Redesigning a minibinder against a cystatin-like fold lipoprotein, one trial at a time

The target is a cystatin-like fold lipoprotein from Bacillaceae, and the binder is a 65-residue minibinder.

Target sequence: MMKRLGIVVTAAVFLAACGNGNSYDKAIDEVIEIENEALKKPGVKKDIDSLKREKACIRVFEEGKYIVIDYEIRTNDISSWVYKKDENSYNRDAGADDEVEELESVYVENEDLCQD

Starting binder sequence: NKLSKKATISQIKNLIKQTTENLLAILYDAENEGGEGMSEEEIIKLITKEIEAATAALKEILKKA

Co-folded model of the target and the binder:
Amino acid sequence: MMKRLGIVVTAAVFLAACGNGNSYDKAIDEVIEIENEALKKPGVKKDIDSLKREKACIRVFEEGKYIVIDYEIRTNDISSWVYKKDENSYNRDAGADDEVEELESVYVENEDLCQD
Amino acid sequence: NKLSKKATISQIKNLIKQTTENLLAILYDAENEGGEGMSEEEIIKLITKEIEAATAALKEILKKA
Repeated sequence: MMKRLGIVVTAAVFLAACGNGNSYDKAIDEVIEIENEALKKPGVKKDIDSLKREKACIRVFEEGKYIVIDYEIRTNDISSWVYKKDENSYNRDAGADDEVEELESVYVENEDLCQD
Repeated sequence: NKLSKKATISQIKNLIKQTTENLLAILYDAENEGGEGMSEEEIIKLITKEIEAATAALKEILKKA
């Protein structure tokens, strides 16, 4: 009985360590990390300590060339940033809003948080 | 490293967007949520401080250009 419970716990830990295996998982984690660095800068007006991935509407365009994140940075205030891939890294690119406006996403995460 | 013209403009656009969001948040709080105890003088001081920070950030971007 105790050995069977130990095996189940071990298997559950292993499966949790595999995470959510979508094609964009690492790219999304990078964008969230970069956004959190931006949120730490002095003068940013926010009601959250940090952005968690499950709290953002995340849209991926052009096979990962663009990642758009929308999240409630303050009560009734949605922050929206386009990240554009440059070689192997993502950067905030406010000028890329026009580029993604005409595109359709290839992946959406937390769609219930996205505004239609 | 030296920034390209395109990268410089992109960073300035990012700065403009962030600065605008910060200024609008200050004005919203002054009018709707956080204005209790804030005088007009304090509101102007916060706006002025934000503009000064944006100017300093712009100068840093242009040094790299």

The structures and the outcomes described here are all computed, and no experiment has yet checked any of them.

Trial 1 makes Q18R/I26N on the starting design, which is the first running best. Both residues sit on the binder's first helix. Gln18 rests against the target's Trp81 and hydrogen-bonds to its Arg92, while Ile26 lies against the target's Lys45. Against the target, the Q18R/I26N form is predicted to perform far worse than the running best, so neither edit is kept. The prediction no longer places either new side chain with confidence. Arg18 would bring a positive charge towards Arg92, which is already positive, and that probably hurts. Asn26 is also smaller and more polar than Ile, and this trial can't divide the blame.

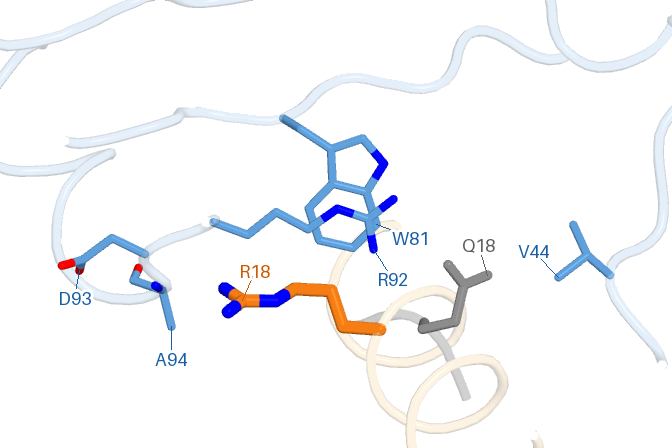
Close-up of Q18R, with the old side chain in gray, the new one in orange and the target's Val44, Trp81, Arg92, Asp93 and Ala94 in blue. These views use one predicted model apiece and draw its polar contacts as dashes; the text counts only contacts that most of the models share.

Trial 2 returns to the starting design and makes I26Q alone. Ile26 is a greasy side chain lying against the target's Lys45, and Gln is of similar length but polar. With the running best as the baseline, I26Q is predicted to lower affinity for the target, and the edit is dropped. Gln26 still touches Lys45, so the contact itself survives. What changes is its character: a polar side chain probably gains less than a greasy one from being covered here.

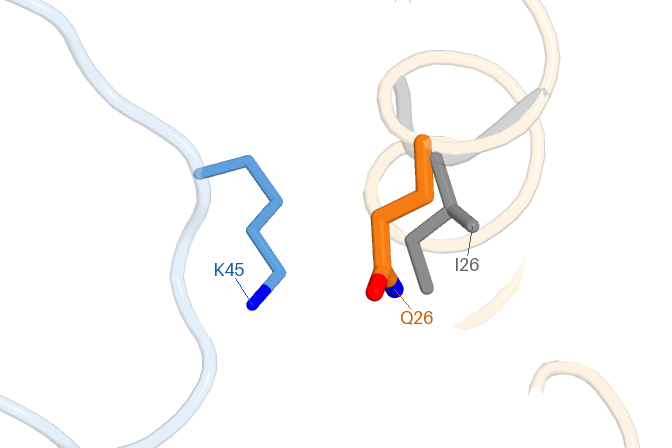
Close-up of I26Q beside the target's Lys45.

Trial 3 pairs two edits on the first helix, S10Y/E21K. Ser10 hydrogen-bonds to the target's Asp93. Glu21 only grazes the target's Ser79 and Trp81. The pair swaps a small residue for a large aromatic one and a negative charge for a positive one. Tagged S10Y/E21K, the binder is now predicted to bind the target much less readily, and the running best stays as it was. Neither new side chain has a dependable position in the model. Tyr is far bulkier than Ser, which may be too much for the space beside Asp93, but the two edits came together and neither can be singled out.

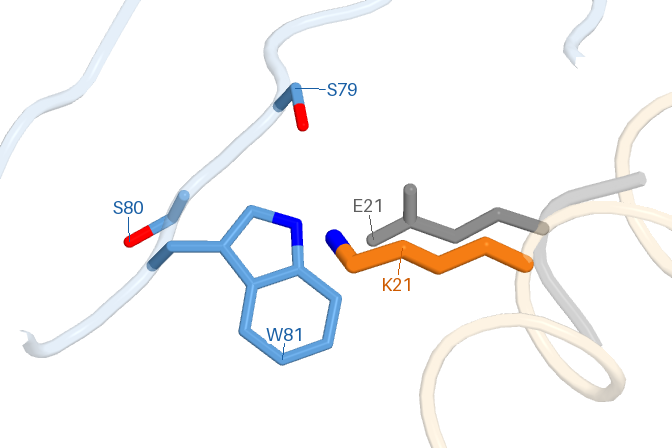
Close-up of E21K, with the target's Ser79, Ser80 and Trp81.

Trial 4 makes N14E. Asn14 sits in the middle of the binding face of the first helix. It lies against the target's Trp81 and Arg92, and its side chain hydrogen-bonds to the backbone of Arg92 and Ala94. Glu is one carbon longer and negatively charged. With N14E in place, binding is predicted to fall sharply, and Asn14 stays. The model can't settle on a pose for Glu14. The added length, the charge or both could disturb the fit, and this trial alone doesn't say which.

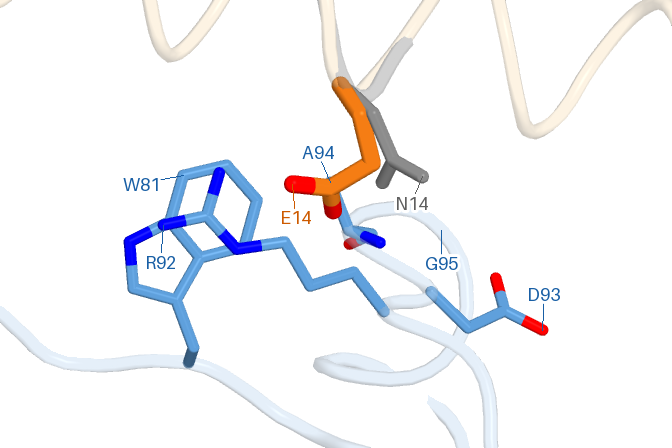
Close-up of N14E, laid onto the earlier design's pose, with the target's Trp81, Arg92, Asp93, Ala94 and Gly95.

Trial 5 makes E21Q. Glu21 is at the edge of the contact, brushing the target's Ser79 and Trp81. Gln keeps nearly the same shape but removes the negative charge. In the E21Q variant, the binder's hold on the target is predicted to be essentially unchanged, so the edit isn't carried forward. Gln21 makes the same light contacts and adds Ser80. Elsewhere, the binder's Lys17 gains a salt bridge with the target's Asp97, while Ser10 loses its hydrogen bond to Asp93. The likely reading is that a charge at position 21 matters little, since the residue is so peripheral.

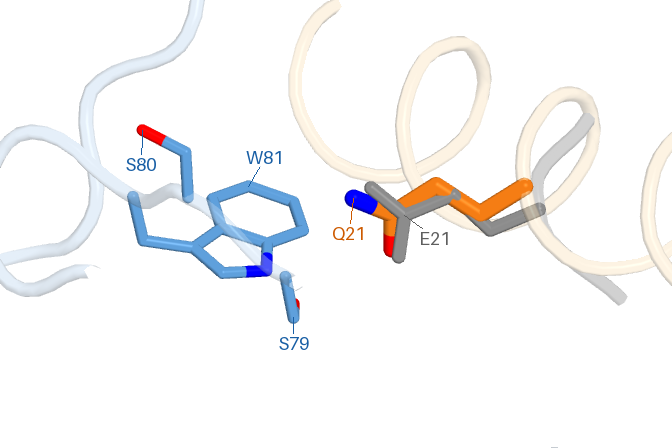
Close-up of E21Q, with the target's Ser79, Ser80 and Trp81.

Trial 6 makes A25P/E50S. Ala25, on the first helix, nestles against the target's Lys45 and Arg74. Glu50, on the second helix, has only a slight contact with the target's Gly43. Once A25P/E50S is made, the binder is predicted to grip the target far more loosely than the running best does, and both edits are discarded. Neither new residue is confidently placed. Proline is a poor fit for the middle of a helix, so A25P may well distort the very segment that carries most of the contacts. E50S came along with it, though, and its own effect is unknown.

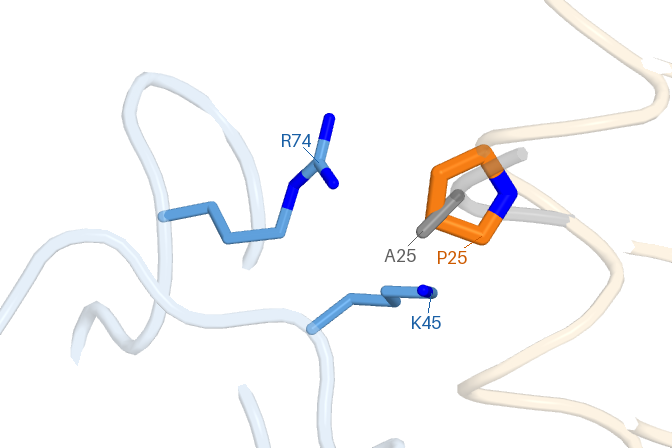
Close-up of A25P, laid onto the earlier design's pose, with the target's Lys45 and Arg74.

Trial 7 goes back to position 14 with N14Q. The residue being replaced is the same Asn14, set against the target's Trp81 and Arg92 and bonded to the backbone of Arg92 and Ala94. Gln has the same amide group on a side chain one carbon longer, with no charge. Against the target, the N14Q form is predicted to perform much worse than the running best, and Asn14 remains. Again the new side chain finds no reliable position. Because Gln is uncharged, the failure of Glu in trial 4 need not have come from charge; extra length alone seems to be enough.

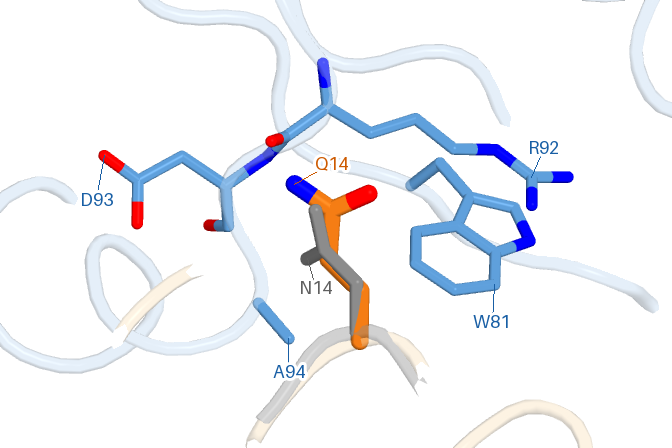
Close-up of N14Q, laid onto the earlier design's pose, with the target's Trp81, Arg92, Asp93 and Ala94.

Trial 8 makes K6P/E21N. Lys6, near the start of the first helix, has a like charge close by in the target's Lys84. Glu21 is the edge residue that skims Ser79 and Trp81. The pair removes a positive charge near another one and shortens a side chain at the rim. With the running best as the baseline, K6P/E21N is predicted to lower affinity for the target by a wide margin, and it is not kept. Neither residue can be placed with confidence. Proline's tendency to disrupt helices may outweigh any relief from the lost repulsion, although the two edits aren't separated here.

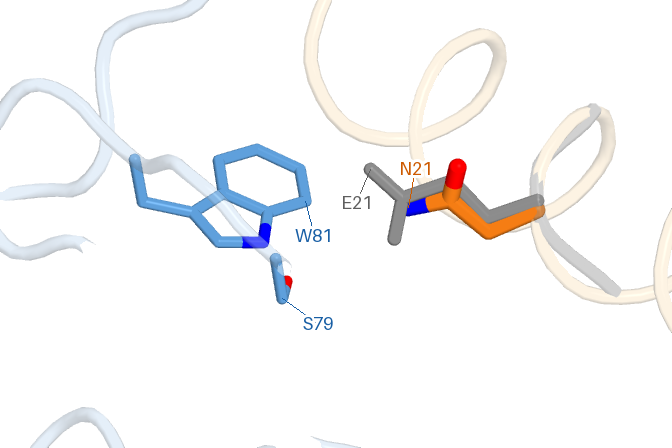
Close-up of E21N, laid onto the earlier design's pose, with the target's Ser79 and Trp81.

Trial 9 makes Q18M, on its own this time. Gln18 covers part of the target's Trp81 and hydrogen-bonds to its Arg92. Met is about as long and greasier, which could suit the tryptophan, but its side chain can't replace the hydrogen bond to the arginine. Tagged Q18M, the binder is now predicted to bind the target far less readily, and Gln18 stays. The model offers no trustworthy pose for Met18. Losing the polar partner for Arg92 is the likeliest cost.

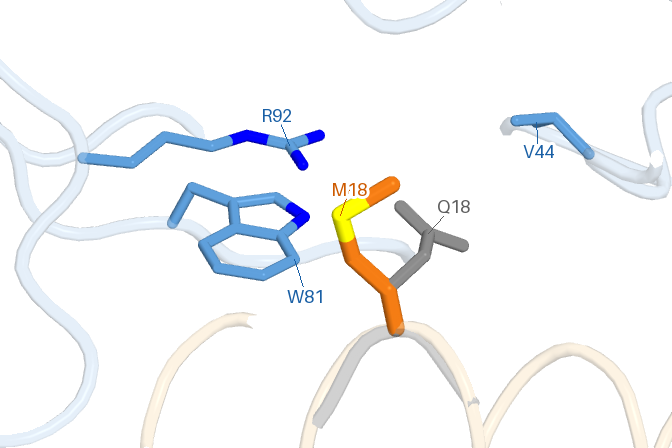
Close-up of Q18M, laid onto the earlier design's pose, with the target's Val44, Trp81 and Arg92.

Trial 10 makes A25F/I26V. Ala25 touches the target's Lys45 and Arg74, and Ile26 touches Lys45. One edit adds a large aromatic ring and the other trims a greasy side chain. With A25F/I26V in place, binding is predicted to fall, and the running best holds. Yet Phe25 reaches more of the target than Ala did: Lys45, Ile73, Arg74 and Asp77, plus a hydrogen bond from its own backbone to Arg74. Lys17 also gains a salt bridge with Asp97, and Glu21 settles against Ser79. On the other side, Val26 hardly meets Lys45, Ser10 loses its bond to Asp93, and Asn22 loses its bond to the backbone of Gly43. The losses may outweigh the gains, but the contacts don't settle which edit is responsible.

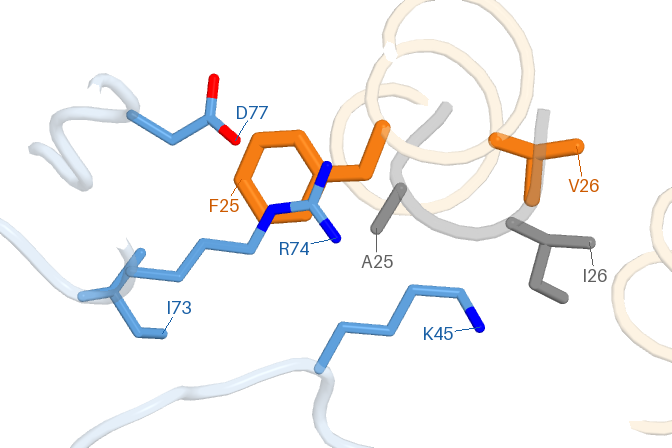
Close-up of A25F and I26V, with the target's Lys45, Ile73, Arg74 and Asp77.

Trial 11 makes I26L. Ile26 lies along the target's Lys45, and Leu has the same size and greasiness in a different shape. In the I26L variant, the binder's hold on the target is predicted to be about the same, so the running best is left alone. Leu26 keeps the contact with Lys45, while Ser10 again loses its hydrogen bond to Asp93. Set beside the Gln of trial 2, this suggests that position 26 wants a greasy side chain of this size more than it wants Ile in particular.

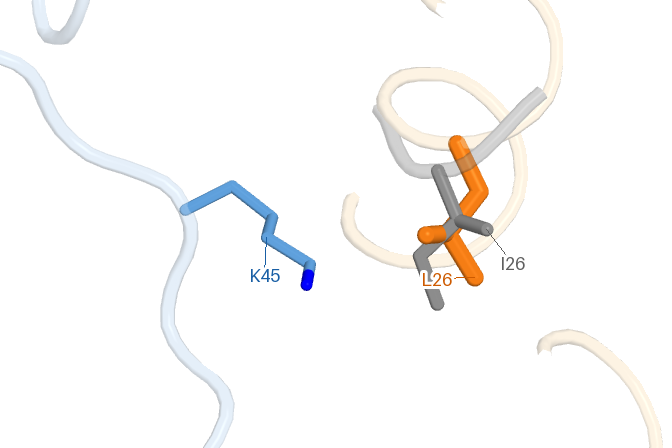
Close-up of I26L beside the target's Lys45.

Trial 12 makes N22D. Asn22, on the first helix, hydrogen-bonds to the backbone of the target's Gly43 and rests against its Lys45. Asp is almost the same size but carries a negative charge. Once N22D is made, the binder is predicted to grip the target more tightly than the running best does, and the design with Asp22 becomes the new running best. Asp22 now touches Val44 and Lys45 and hydrogen-bonds to the backbone of Lys45. Nearby, Gln18 picks up Val44, and Glu50 meets Gly43 and forms a salt bridge with Lys45. Ser10 loses its bond to Asp93. A negative charge beside a lysine is the probable source of the gain.

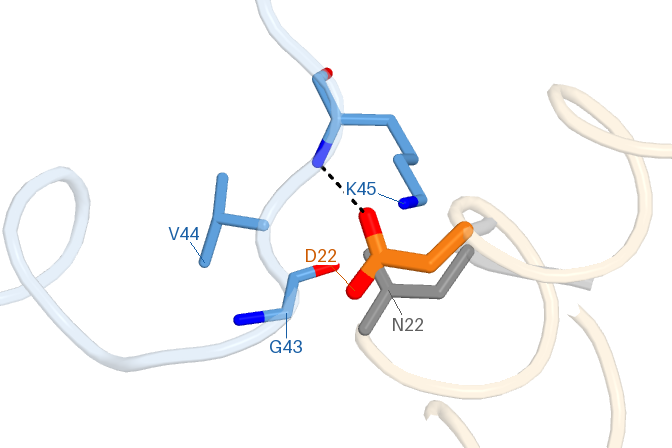
Close-up of N22D, with the target's Gly43, Val44 and Lys45.

Trial 13 makes N14Y on the new running best. Asn14 still holds its place against the target's Trp81 and Arg92, bonded to the backbone of Arg92 and Ala94. Tyr would bring an aromatic ring towards the tryptophan, at the price of much more bulk. Against the target, the N14Y form is predicted to perform far worse than the running best, and Asn14 stays once more. No firm position emerges for Tyr14. As with Glu and Gln, the replacement is larger than Asn, and this spot appears to have little room to spare.

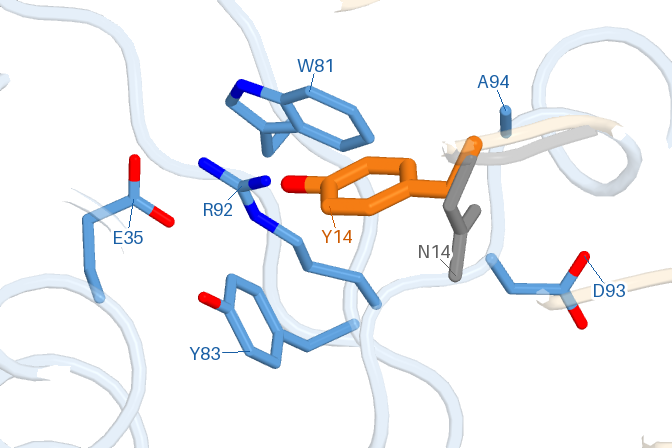
Close-up of N14Y, laid onto the earlier design's pose, with the target's Glu35, Trp81, Tyr83, Arg92, Asp93 and Ala94.

Trial 14 makes T8V/A53I. Thr8, on the first helix, has no lasting contact with the target. Ala53, on the second helix, just reaches the target's Pro42. Both edits make the side chain greasier. With the running best as the baseline, T8V/A53I is predicted to raise affinity for the target, and both edits are carried forward. Ile53 now sits snugly against Pro42 and Gly43, while Val8 still has no steady contact. The larger greasy surface over the proline is a plausible reason, but T8V was never tried alone, so its share is unknown.

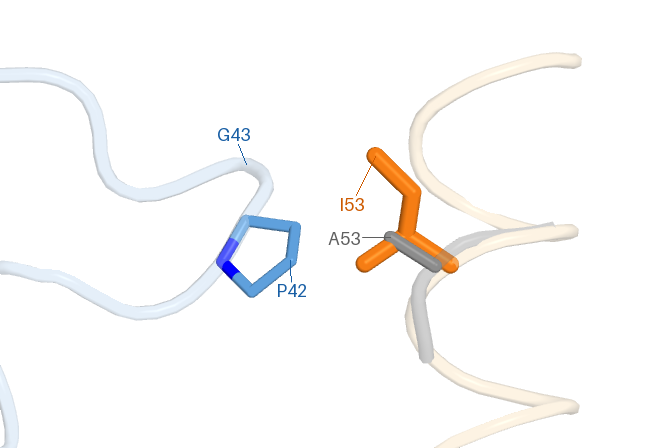
Close-up of A53I, with the target's Pro42 and Gly43.

Trial 15 makes D22T/I26V on this newer running best. Asp22 touches the target's Val44 and Lys45 and bonds to the backbone of Lys45, and Ile26 lies against Lys45. Tagged D22T/I26V, the binder is now predicted to bind the target much less readily, so Asp22 and Ile26 remain. Thr22 hydrogen-bonds to the backbone of Gly43 and still meets Lys45, but it has no charge to offer the lysine. Val26 makes only a faint contact, and Glu50 loses its touch on Gly43. The missing negative charge is a likely factor, with the shorter Val26 as a possible second one.

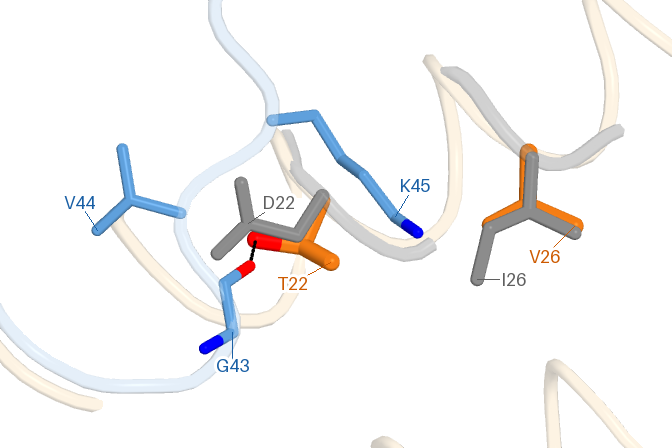
Close-up of D22T and I26V, with the target's Gly43, Val44 and Lys45.

Trial 16 makes A25D/E40K. Ala25 sits against the target's Lys45 and Arg74, two positive residues. Glu40, on the second helix, has no lasting contact with the target. With A25D/E40K in place, binding is predicted to drop steeply, and neither edit is kept. On charge alone, an acid near Lys45 and Arg74 might look attractive, yet neither new side chain is placed with confidence. The contacts don't explain the result, and the paired edits leave its source open.

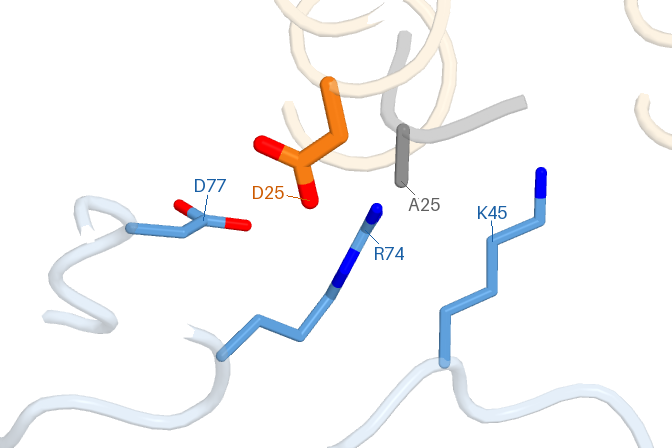
Close-up of A25D, with the target's Lys45, Arg74 and Asp77.

Trial 17 makes S10L. In the running best, Ser10 has only a loose contact with the target's Arg92 and Asp93, its earlier hydrogen bond having gone. Leu is larger and greasy. In the S10L variant, the binder's hold on the target is predicted to be much the same, and Ser10 stays. Leu10 does lie more fully against Asp93, but a greasy side chain probably gains little from a charged neighbor.

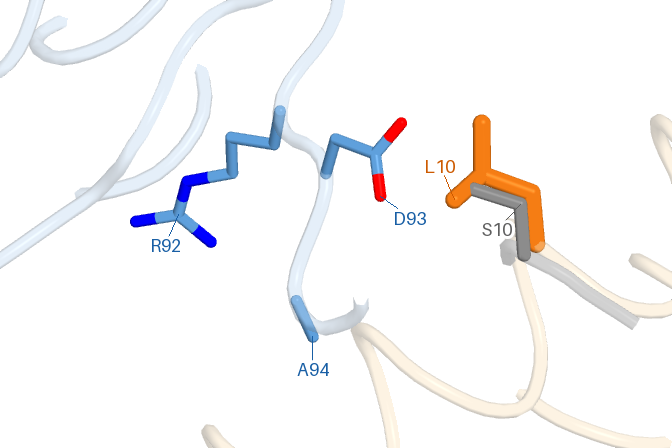
Close-up of S10L, with the target's Arg92, Asp93 and Ala94.

The best design is therefore the one from trial 14, which carries T8V, N22D and A53I. It is predicted to bind far better than the starting design, through an interface the model places with confidence.

Final binder sequence: NKLSKKAVISQIKNLIKQTTEDLLAILYDAENEGGEGMSEEEIIKLITKEIEIATAALKEILKKA

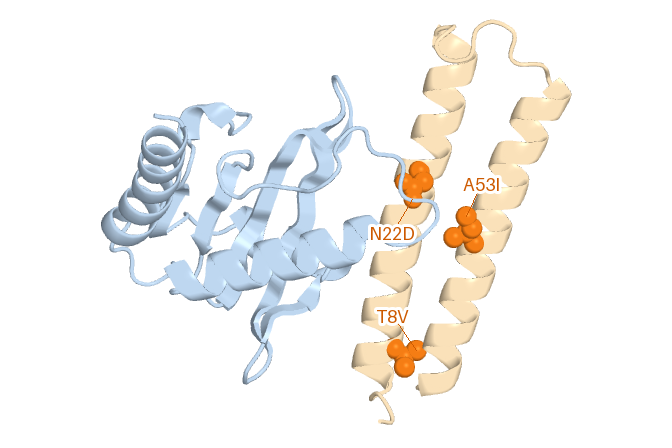
The whole final complex, with the target in pale blue, the binder in pale orange and the side chains that differ from the start shown as orange spheres.

What does this target want from a binder? The predictions favor a first helix that does most of the work, with a second helix helping at the loop around Pro42 to Lys45. At position 14 they favor Asn, which meets Trp81 and Arg92 and bonds to the backbone; Glu, Gln and Tyr, all larger, each fare far worse. At position 18 they favor Gln, which can both cover Trp81 and bond to Arg92. Met fails there alone, and Arg fails in a pair.

Near Lys45, the predictions favor negative charge at position 22, where Asp improves on Asn, and Glu50 adds a salt bridge of its own. Position 26 suits a greasy side chain as large as Ile or Leu. Gln is worse, and Val appears only in pairs that lose. Position 53 seems to suit a greasy residue against Pro42, though that edit came with T8V. Lys17, which bonds to the backbone of Ser80, and Asp29, which pairs with Arg74, also belong to the final interface, but neither was varied.

The small Ala at position 25 is the safest choice so far, since Pro, Phe and Asp all lose there, each alongside another edit. Positions 10 and 21 are more forgiving: S10L and E21Q each leave predicted binding about level. The things to avoid are extra bulk at position 14, loss of the polar group at 18, loss of the acid at 22 and, more tentatively, proline within the first helix.